Designing an antibody against a Quinella HPr protein

We begin with an antibody Fv sitting against a largely helical face of its target, an HPr family phosphocarrier protein from unclassified Quinella.

Target: MKFAYKSKHHHRAAQLDTEPHTAHHAHEVSFIMVAKGVIGFRESAHIVKVAEKTGCSISIASGKKFGTDKSILSLVHLGIINGKSLVLNIKGARNEEAFREVAKIISGETDSNS

Starting design: VH: EVQLVESGGGLIQPGGSLRLSCVVSGFDISDYIMSWIRQAPGKGLEWVSVIRGGGQTYYADSVKGRFTISRDSSQNTLYLQMNSLRAEDTAVYYCARLSDGYDAWGQGTLVTVSS VL: DIQMTQSPSPLSASVGDRVTITCQASQDILKFVNWYQQKPGKAPKLLIHDASSLQAGVPSRFSGSGSGTDFTFTISSLQPEDIATYYCQQVFDESLTFGGGTKVEIK

Predicted structure:
Amino acid sequence: MKFAYKSKHHHRAAQLDTEPHTAHHAHEVSFIMVAKGVIGFRESAHIVKVAEKTGCSISIASGKKFGTDKSILSLVHLGIINGKSLVLNIKGARNEEAFREVAKIISGETDSNS
Amino acid sequence: EVQLVESGGGLIQPGGSLRLSCVVSGFDISDYIMSWIRQAPGKGLEWVSVIRGGGQTYYADSVKGRFTISRDSSQNTLYLQMNSLRAEDTAVYYCARLSDGYDAWGQGTLVTVSS
Amino acid sequence: DIQMTQSPSPLSASVGDRVTITCQASQDILKFVNWYQQKPGKAPKLLIHDASSLQAGVPSRFSGSGSGTDFTFTISSLQPEDIATYYCQQVFDESLTFGGGTKVEIK
Repeated sequence: MKFAYKSKHHHRAAQLDTEPHTAHHAHEVSFIMVAKGVIGFRESAHIVKVAEKTGCSISIASGKKFGTDKSILSLVHLGIINGKSLVLNIKGARNEEAFREVAKIISGETDSNS
Repeated sequence: EVQLVESGGGLIQPGGSLRLSCVVSGFDISDYIMSWIRQAPGKGLEWVSVIRGGGQTYYADSVKGRFTISRDSSQNTLYLQMNSLRAEDTAVYYCARLSDGYDAWGQGTLVTVSS
Repeated sequence: DIQMTQSPSPLSASVGDRVTITCQASQDILKFVNWYQQKPGKAPKLLIHDASSLQAGVPSRFSGSGSGTDFTFTISSLQPEDIATYYCQQVFDESLTFGGGTKVEIK
């Protein structure tokens, strides 16, 4: 049984959670993703900047590890490399914008033109 | 009890090589970002290198191409291979764990590069 | 590399004084600065992470503040055991740069 299509009663552990918890939590989304590159220092700093820009709270889980936009080091700690499965959670009114930006980083589509 | 113990320091001529070791107990180094930080006598702290759980490594510009950080997770040991040593590499070298910051440090090992 | 400029250095103060150390980053690093205490012959000790978050077991007389480029570390009432060198460190990018240090001495 694939994790991604388990019944809704399982809360679809590590799946996209499409049910809002409250009216405030209607601005909370979760995605199961596979990284297509490294999420190191540069990528983690970029994720934190997206969180600041959008006012969203961004967190990532991978295996037993958990990281948030509150700490670049917590995101670097995840050890995410190409092919690693992760759960991206975004809370906030601008979560669609935040997702578009973070998804680019996770997919390896970001421009390195510093 | 968390303990980090560095070894392998000593006196070496310019151009020489040394390998530092850091034996860790009290936590699994594969669960943390591990780092080497150095301090020249009477000077401030300088970050040298870091290795994280996915195996990716990062280096200060002053040591890139000369130093290699590595680890042996089965022996819970961190290494720093230092090649093409220069007088400015003279320092106490610390092994440290990087979590919210460097919250666990070894005692340091002295590397002296002198002709 | 992101440069961290720390001042003053050195600093002399009396027991009970409020001590303030500043650190300026060469670019916006949000809140990602840490503060360390180092006593002679010892490894550094982490006091504050992410500008203002106090490590467990660190006395409440230590505090930090700031964001962007300007950061402040404060000892509200200097104690004799606070004689040490204090370092800031940016943890924003992989250069992980330390400030030059501020040696705090008792008059």

Numbering runs sequentially along each chain. The light chain's loops rest on the target's Ala45 to Glu52 and Lys70 to Leu73 stretches. The heavy chain covers target Val38, Val76 and His77, and both chains meet at target Phe41 and Leu73. Every structure and effect here comes from computer prediction, with nothing measured. Each mutant is built on and compared with the best design so far, the incumbent.

1. Take heavy p.Gly53Trp with light p.Glu94Trp. The glycine grazes target Lys65, and the glutamate lies against target Phe41. The predicted effect on binding, judged against the incumbent, is a large reduction. The antibody can no longer be placed reliably, so we can only suspect that one or both tryptophans are too bulky.

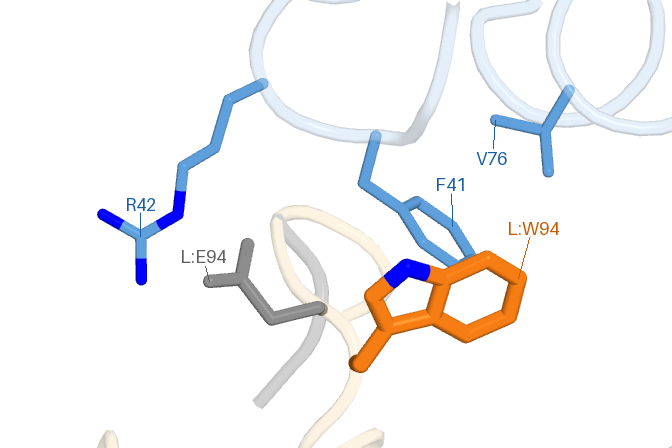
Light p.Glu94Trp is shown with the old side chain gray, the new one orange, and target Phe41, Arg42 and Val76 blue. The close-ups each come from a single predicted structure, whose polar contacts are dashed; the text goes by what most predictions agree on, which may be fewer bonds.

2. Now consider heavy p.Ser99Met, light p.Leu30Met and light p.Phe92Tyr. The serine brushes target Leu73, the leucine meets target Glu52, and the phenylalanine covers target Ala45, Lys49 and Ile72. Our model estimates that the trio boosts binding, making this the incumbent. Light Met30 adds target Val48, while the other two keep their partners. Extra hydrophobic packing may outweigh the heavy chain's loss of some contact with target Phe41, though no single change can take the credit.

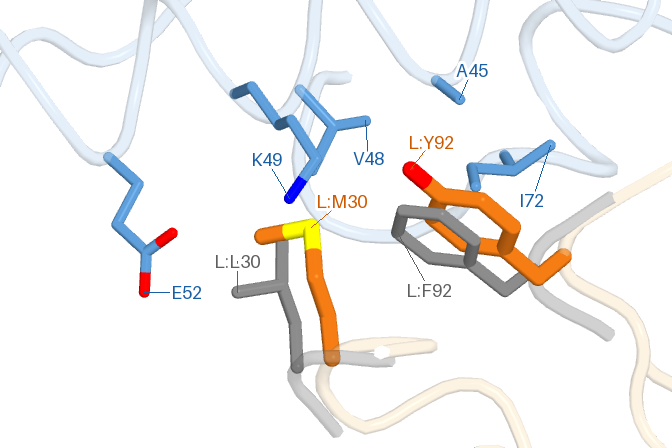
Light p.Phe92Tyr and p.Leu30Met appear with target Ala45, Val48, Lys49, Glu52 and Ile72.

3. Heavy p.Tyr32Asn and p.Met99Leu replace a ring resting on target His77 and a methionine skimming target Leu73. With these in place, predicted binding is about the same, and the incumbent stays. Heavy Asn32 has no stable partner, Leu99 makes only glancing contact, and heavy Arg52 loses its hydrogen bond to the target's Ile80 backbone. The ring seems dispensable here.

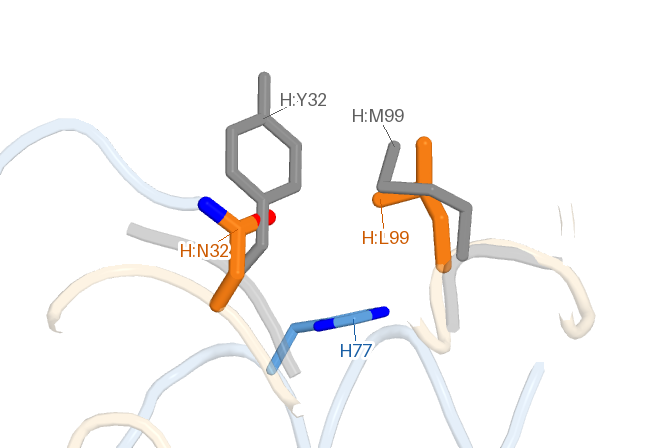
Heavy p.Met99Leu and p.Tyr32Asn appear with target His77.

4. Heavy p.Tyr32Arg and p.Met99Leu revisit those sites, joined by light p.Asp28Glu, where the aspartate grazes target Lys49. Note that modelled binding stays put, as does the incumbent. Heavy Arg32 still lies against target His77, while light Glu28 makes no lasting contact. Arginine's flat end group may stand in for the ring.

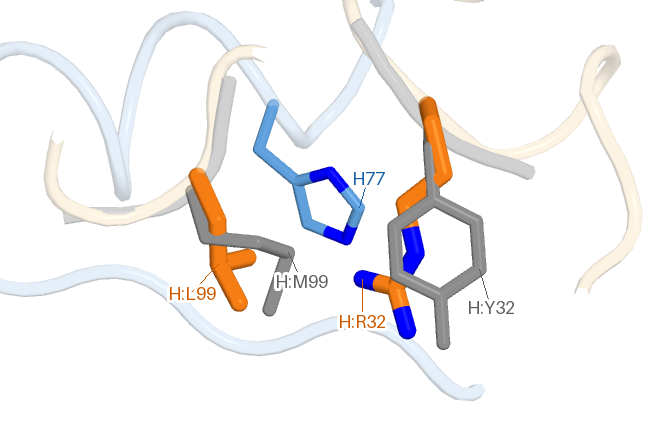
Heavy p.Tyr32Arg and p.Met99Leu appear with target His77.

5. Heavy p.Ser30Arg alters a residue without a steady partner, and light p.Phe32Tyr a ring lying on target Val48, Ser71 and Ile72. Here is the call: predicted binding is down. Light Tyr32 keeps those neighbours and heavy Arg30 just reaches target Lys65. Burying a hydroxyl or bringing positive charges together could be the cost.

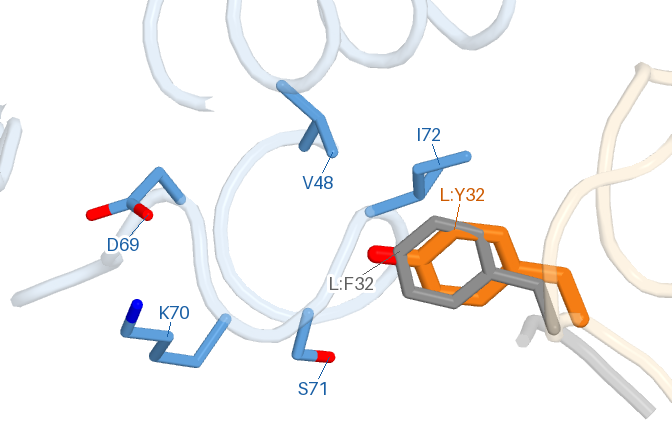
Light p.Phe32Tyr appears with target Val48, Asp69, Lys70, Ser71 and Ile72.

6. Next come heavy p.Gly54Asn and light p.Tyr92Asp. The glycine skims target Gly79 and Ile81, and the tyrosine covers target Ala45, Lys49 and Ile72. The computed effect on binding is a large reduction. No dependable pose emerges, but a short, charged aspartate is plausibly a poor substitute for a ring on this mostly nonpolar patch.

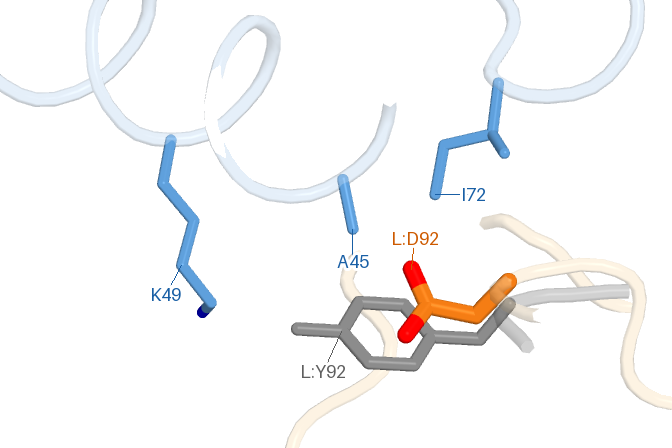
Light p.Tyr92Asp is laid onto the earlier design's pose beside target Ala45, Lys49 and Ile72.

7. We turn to heavy p.Arg52Leu and p.Gln56Tyr. The arginine hydrogen-bonds to the target backbone at Ile39, Val76 and Ile80, and the glutamine contacts target Val38 and Ile81. Our model estimates that the pair boosts binding, so both carry forward. Heavy Leu52 sits on target Val76 and heavy Tyr56 on target Val38. The hydrogen bonds are gone, suggesting that covering these valines with less polar groups is worth more than holding a charge there.

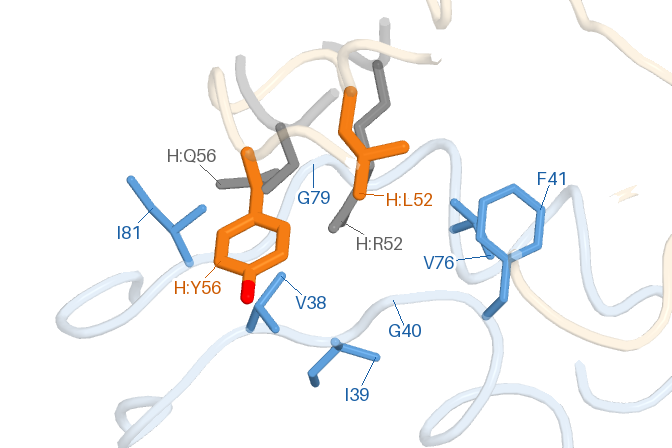
Heavy p.Arg52Leu and p.Gln56Tyr appear with target Val38, Phe41, Val76, Gly79 and Ile81.

8. This mutant combines heavy p.Asp31Ser, p.Gly53Lys and p.Tyr58Phe. The aspartate's backbone hydrogen-bonds to target Lys65, the glycine brushes target Gly79, and the tyrosine meets target Phe41. With these in place, predicted binding is far weaker than the incumbent's. Heavy Ser31 loses the bond, and heavy Phe58 trades target Phe41 for Ser114. Heavy Lys53 bonds to the target's His77 backbone but approaches its Lys65, so repulsion may add to those losses.

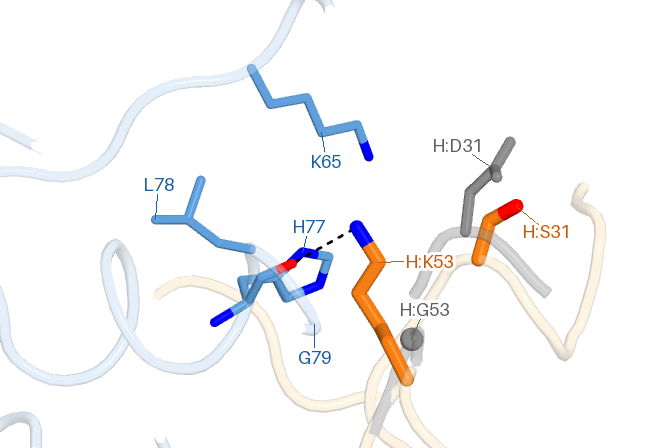
Heavy p.Gly53Lys and p.Asp31Ser appear with target Lys65, His77, Leu78 and Gly79.

9. Light p.Asp93Tyr and p.Leu96Lys both border target Phe41, which the aspartate grazes and the leucine presses against. Note that modelled binding goes down sharply. Light Tyr93 finds no steady partner, light Lys96 still meets the ring, and light Tyr92 slips off target Lys49. Lysine probably suits this aromatic surface less well than a branched, nonpolar leucine.

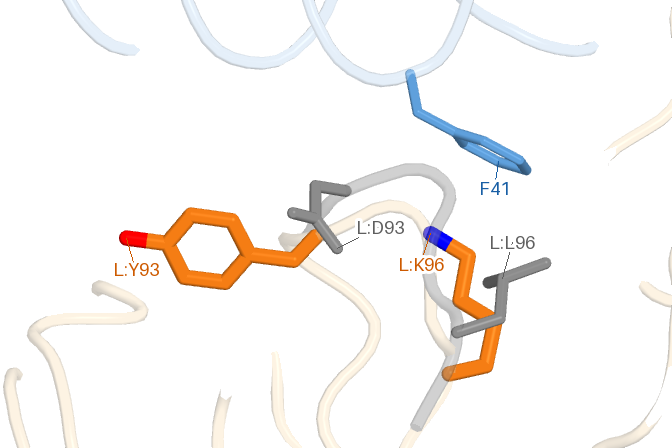
Light p.Leu96Lys and p.Asp93Tyr appear with target Phe41.

10. Heavy p.Gly54Asp and p.Gly101Arg replace glycines, the first lightly touching target Gly79 and Ile81, the second target Leu73. Here is the call: predicted binding is far down. Heavy Asp54 presses on target Gly79, heavy Arg101 holds no contact, and heavy Tyr32 leaves target His77. Charged side chains may be displacing loops that glycine lets sit close.

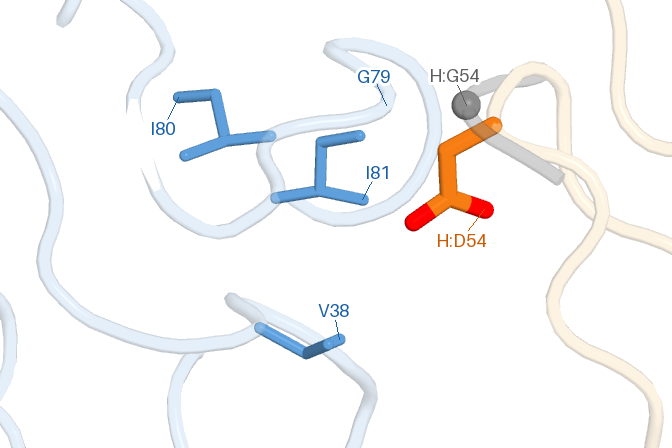
Heavy p.Gly54Asp appears with target Val38, Gly79, Ile80 and Ile81.

11. Consider heavy p.Asp100Glu with light p.Asp93Asn and p.Leu96Met. The aspartates skim target Leu73 and Phe41 respectively, and the leucine rests on that same Phe41. The predicted effect on binding is a large reduction. The contacts are essentially unchanged and do not explain it.

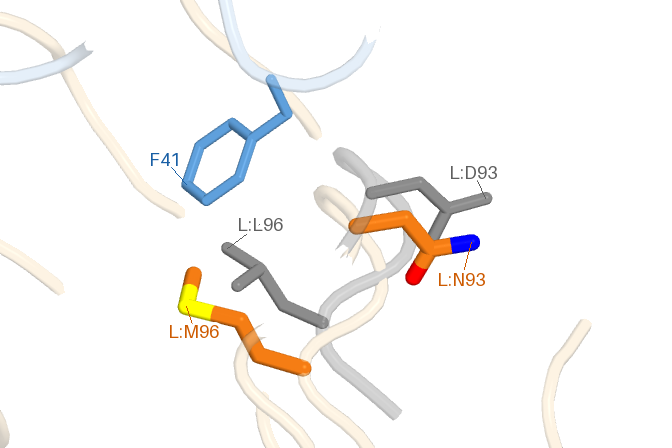
Light p.Leu96Met and p.Asp93Asn appear with target Phe41.

12. Heavy p.Ile33Ser and p.Met99Tyr replace an isoleucine lying on target Val76 and His77 and a methionine grazing target Leu73 and His77. Our model estimates that they boost binding, and this mutant becomes the incumbent. Heavy Tyr99 now rests against target His77, while heavy Ser33 only brushes target Val76. Perhaps the smaller serine makes room for the two rings to meet.

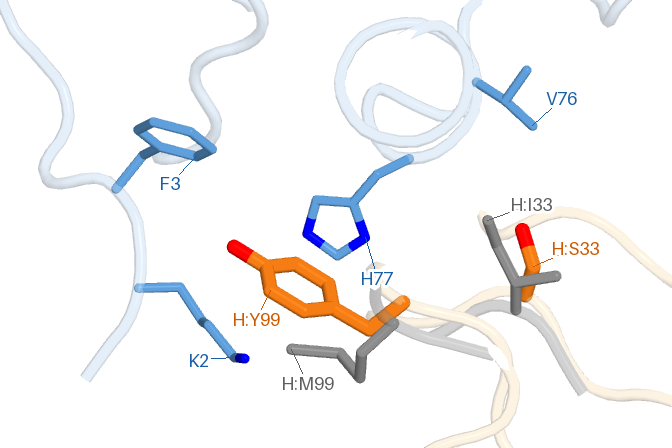
Heavy p.Met99Tyr and p.Ile33Ser appear with target Lys2, Phe3, Val76 and His77.

13. Now take heavy p.Gly54Asn with light p.Lys31Ile. The glycine skims target Gly79 and Ile81, and the lysine hydrogen-bonds to the target's Lys70 backbone. With both in place, binding is expected to be far weaker. Heavy Asn54 presses closer to the glycine's neighbours, and light Ile31 cannot make the bond. Crowding, the missing bond or both could be responsible.

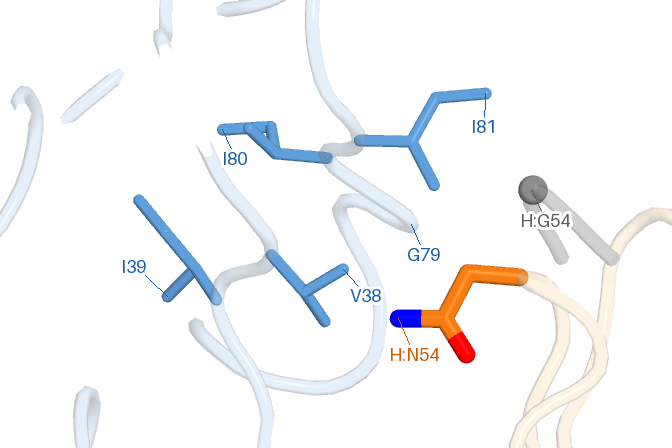
Heavy p.Gly54Asn appears with target Val38, Ile39, Gly79, Ile80 and Ile81.

14. Light p.Lys31Asp and p.Phe32Met alter that same hydrogen-bonding lysine and the ring covering target Val48, Ser71 and Ile72. Note that computed binding goes down steeply. The pose is too uncertain to read, but aspartate cannot donate lysine's bond, and flexible methionine may cover the patch poorly.

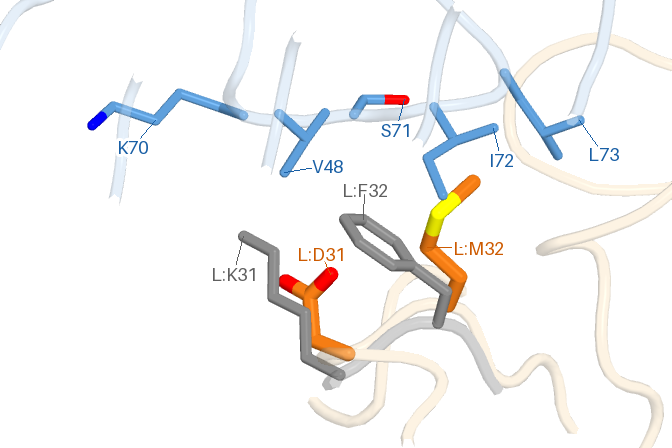
Light p.Phe32Met and p.Lys31Asp are laid onto the earlier design's pose beside target Val48, Lys70, Ser71, Ile72 and Leu73.

15. Heavy p.Tyr56Val comes with light p.Asp50Gly and p.Tyr92Asp. In that order, the old residues rest on target Val38, graze target Lys70 and Ser71, and cover target Ala45, Lys49 and Ile72. Here is the call: predicted binding is far down. Heavy Val56 keeps its partner, but light Gly50 loses touch, light Asp92 only skims its patch, and light Lys31 loses its hydrogen bond. The lost ring at light 92 is again a likely contributor.

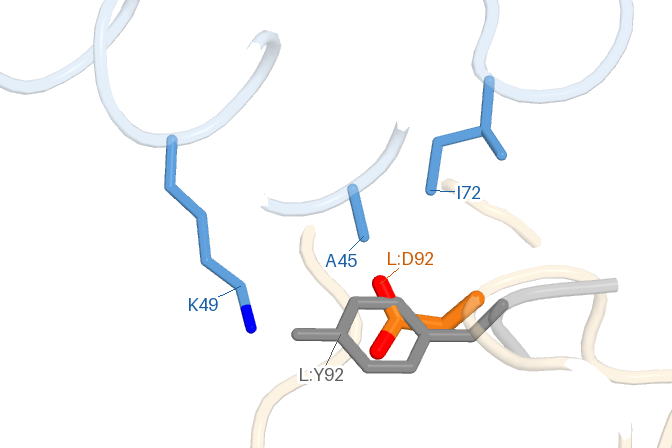
Light p.Tyr92Asp appears with target Ala45, Lys49 and Ile72.

The best design overall is mutant 12, predicted to bind far better than the start, with a confidently modelled interface. It carries heavy p.Ile33Ser, p.Arg52Leu, p.Gln56Tyr and p.Ser99Tyr, plus light p.Leu30Met and p.Phe92Tyr.

Final design: VH: EVQLVESGGGLIQPGGSLRLSCVVSGFDISDYSMSWIRQAPGKGLEWVSVILGGGYTYYADSVKGRFTISRDSSQNTLYLQMNSLRAEDTAVYYCARLYDGYDAWGQGTLVTVSS VL: DIQMTQSPSPLSASVGDRVTITCQASQDIMKFVNWYQQKPGKAPKLLIHDASSLQAGVPSRFSGSGSGTDFTFTISSLQPEDIATYYCQQVYDESLTFGGGTKVEIK

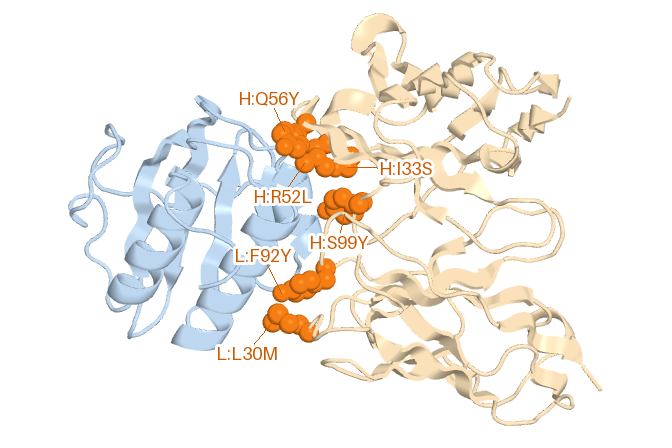
The whole final complex shows the target pale blue, the binder pale orange, and side chains that differ from the start as orange spheres.

So what does this target want? The changes always come in groups, so lessons about single positions are inferences. On the light chain, the predictions favor rings at Phe32 and Tyr92 around target Ile72, nonpolar Met30 on target Val48, and a hydrogen-bond donor, Lys31, for the target's Lys70 backbone. They keep heavy Tyr58 and light Glu94 and Leu96 around target Phe41, and aliphatic heavy Leu98 and light Val91 on target Leu73.

On the heavy chain, they favor hydrophobic Leu52 and aromatic Tyr56 over target Val76 and Val38, and a ring at 99 against target His77, paired with a small residue at 33. Heavy 32 appears tolerant. They argue against enlarging heavy Gly53 or Gly54, putting charge at light 92 or 96, or replacing light Lys31 or Phe32, and even conservative changes around target Phe41 deserve caution.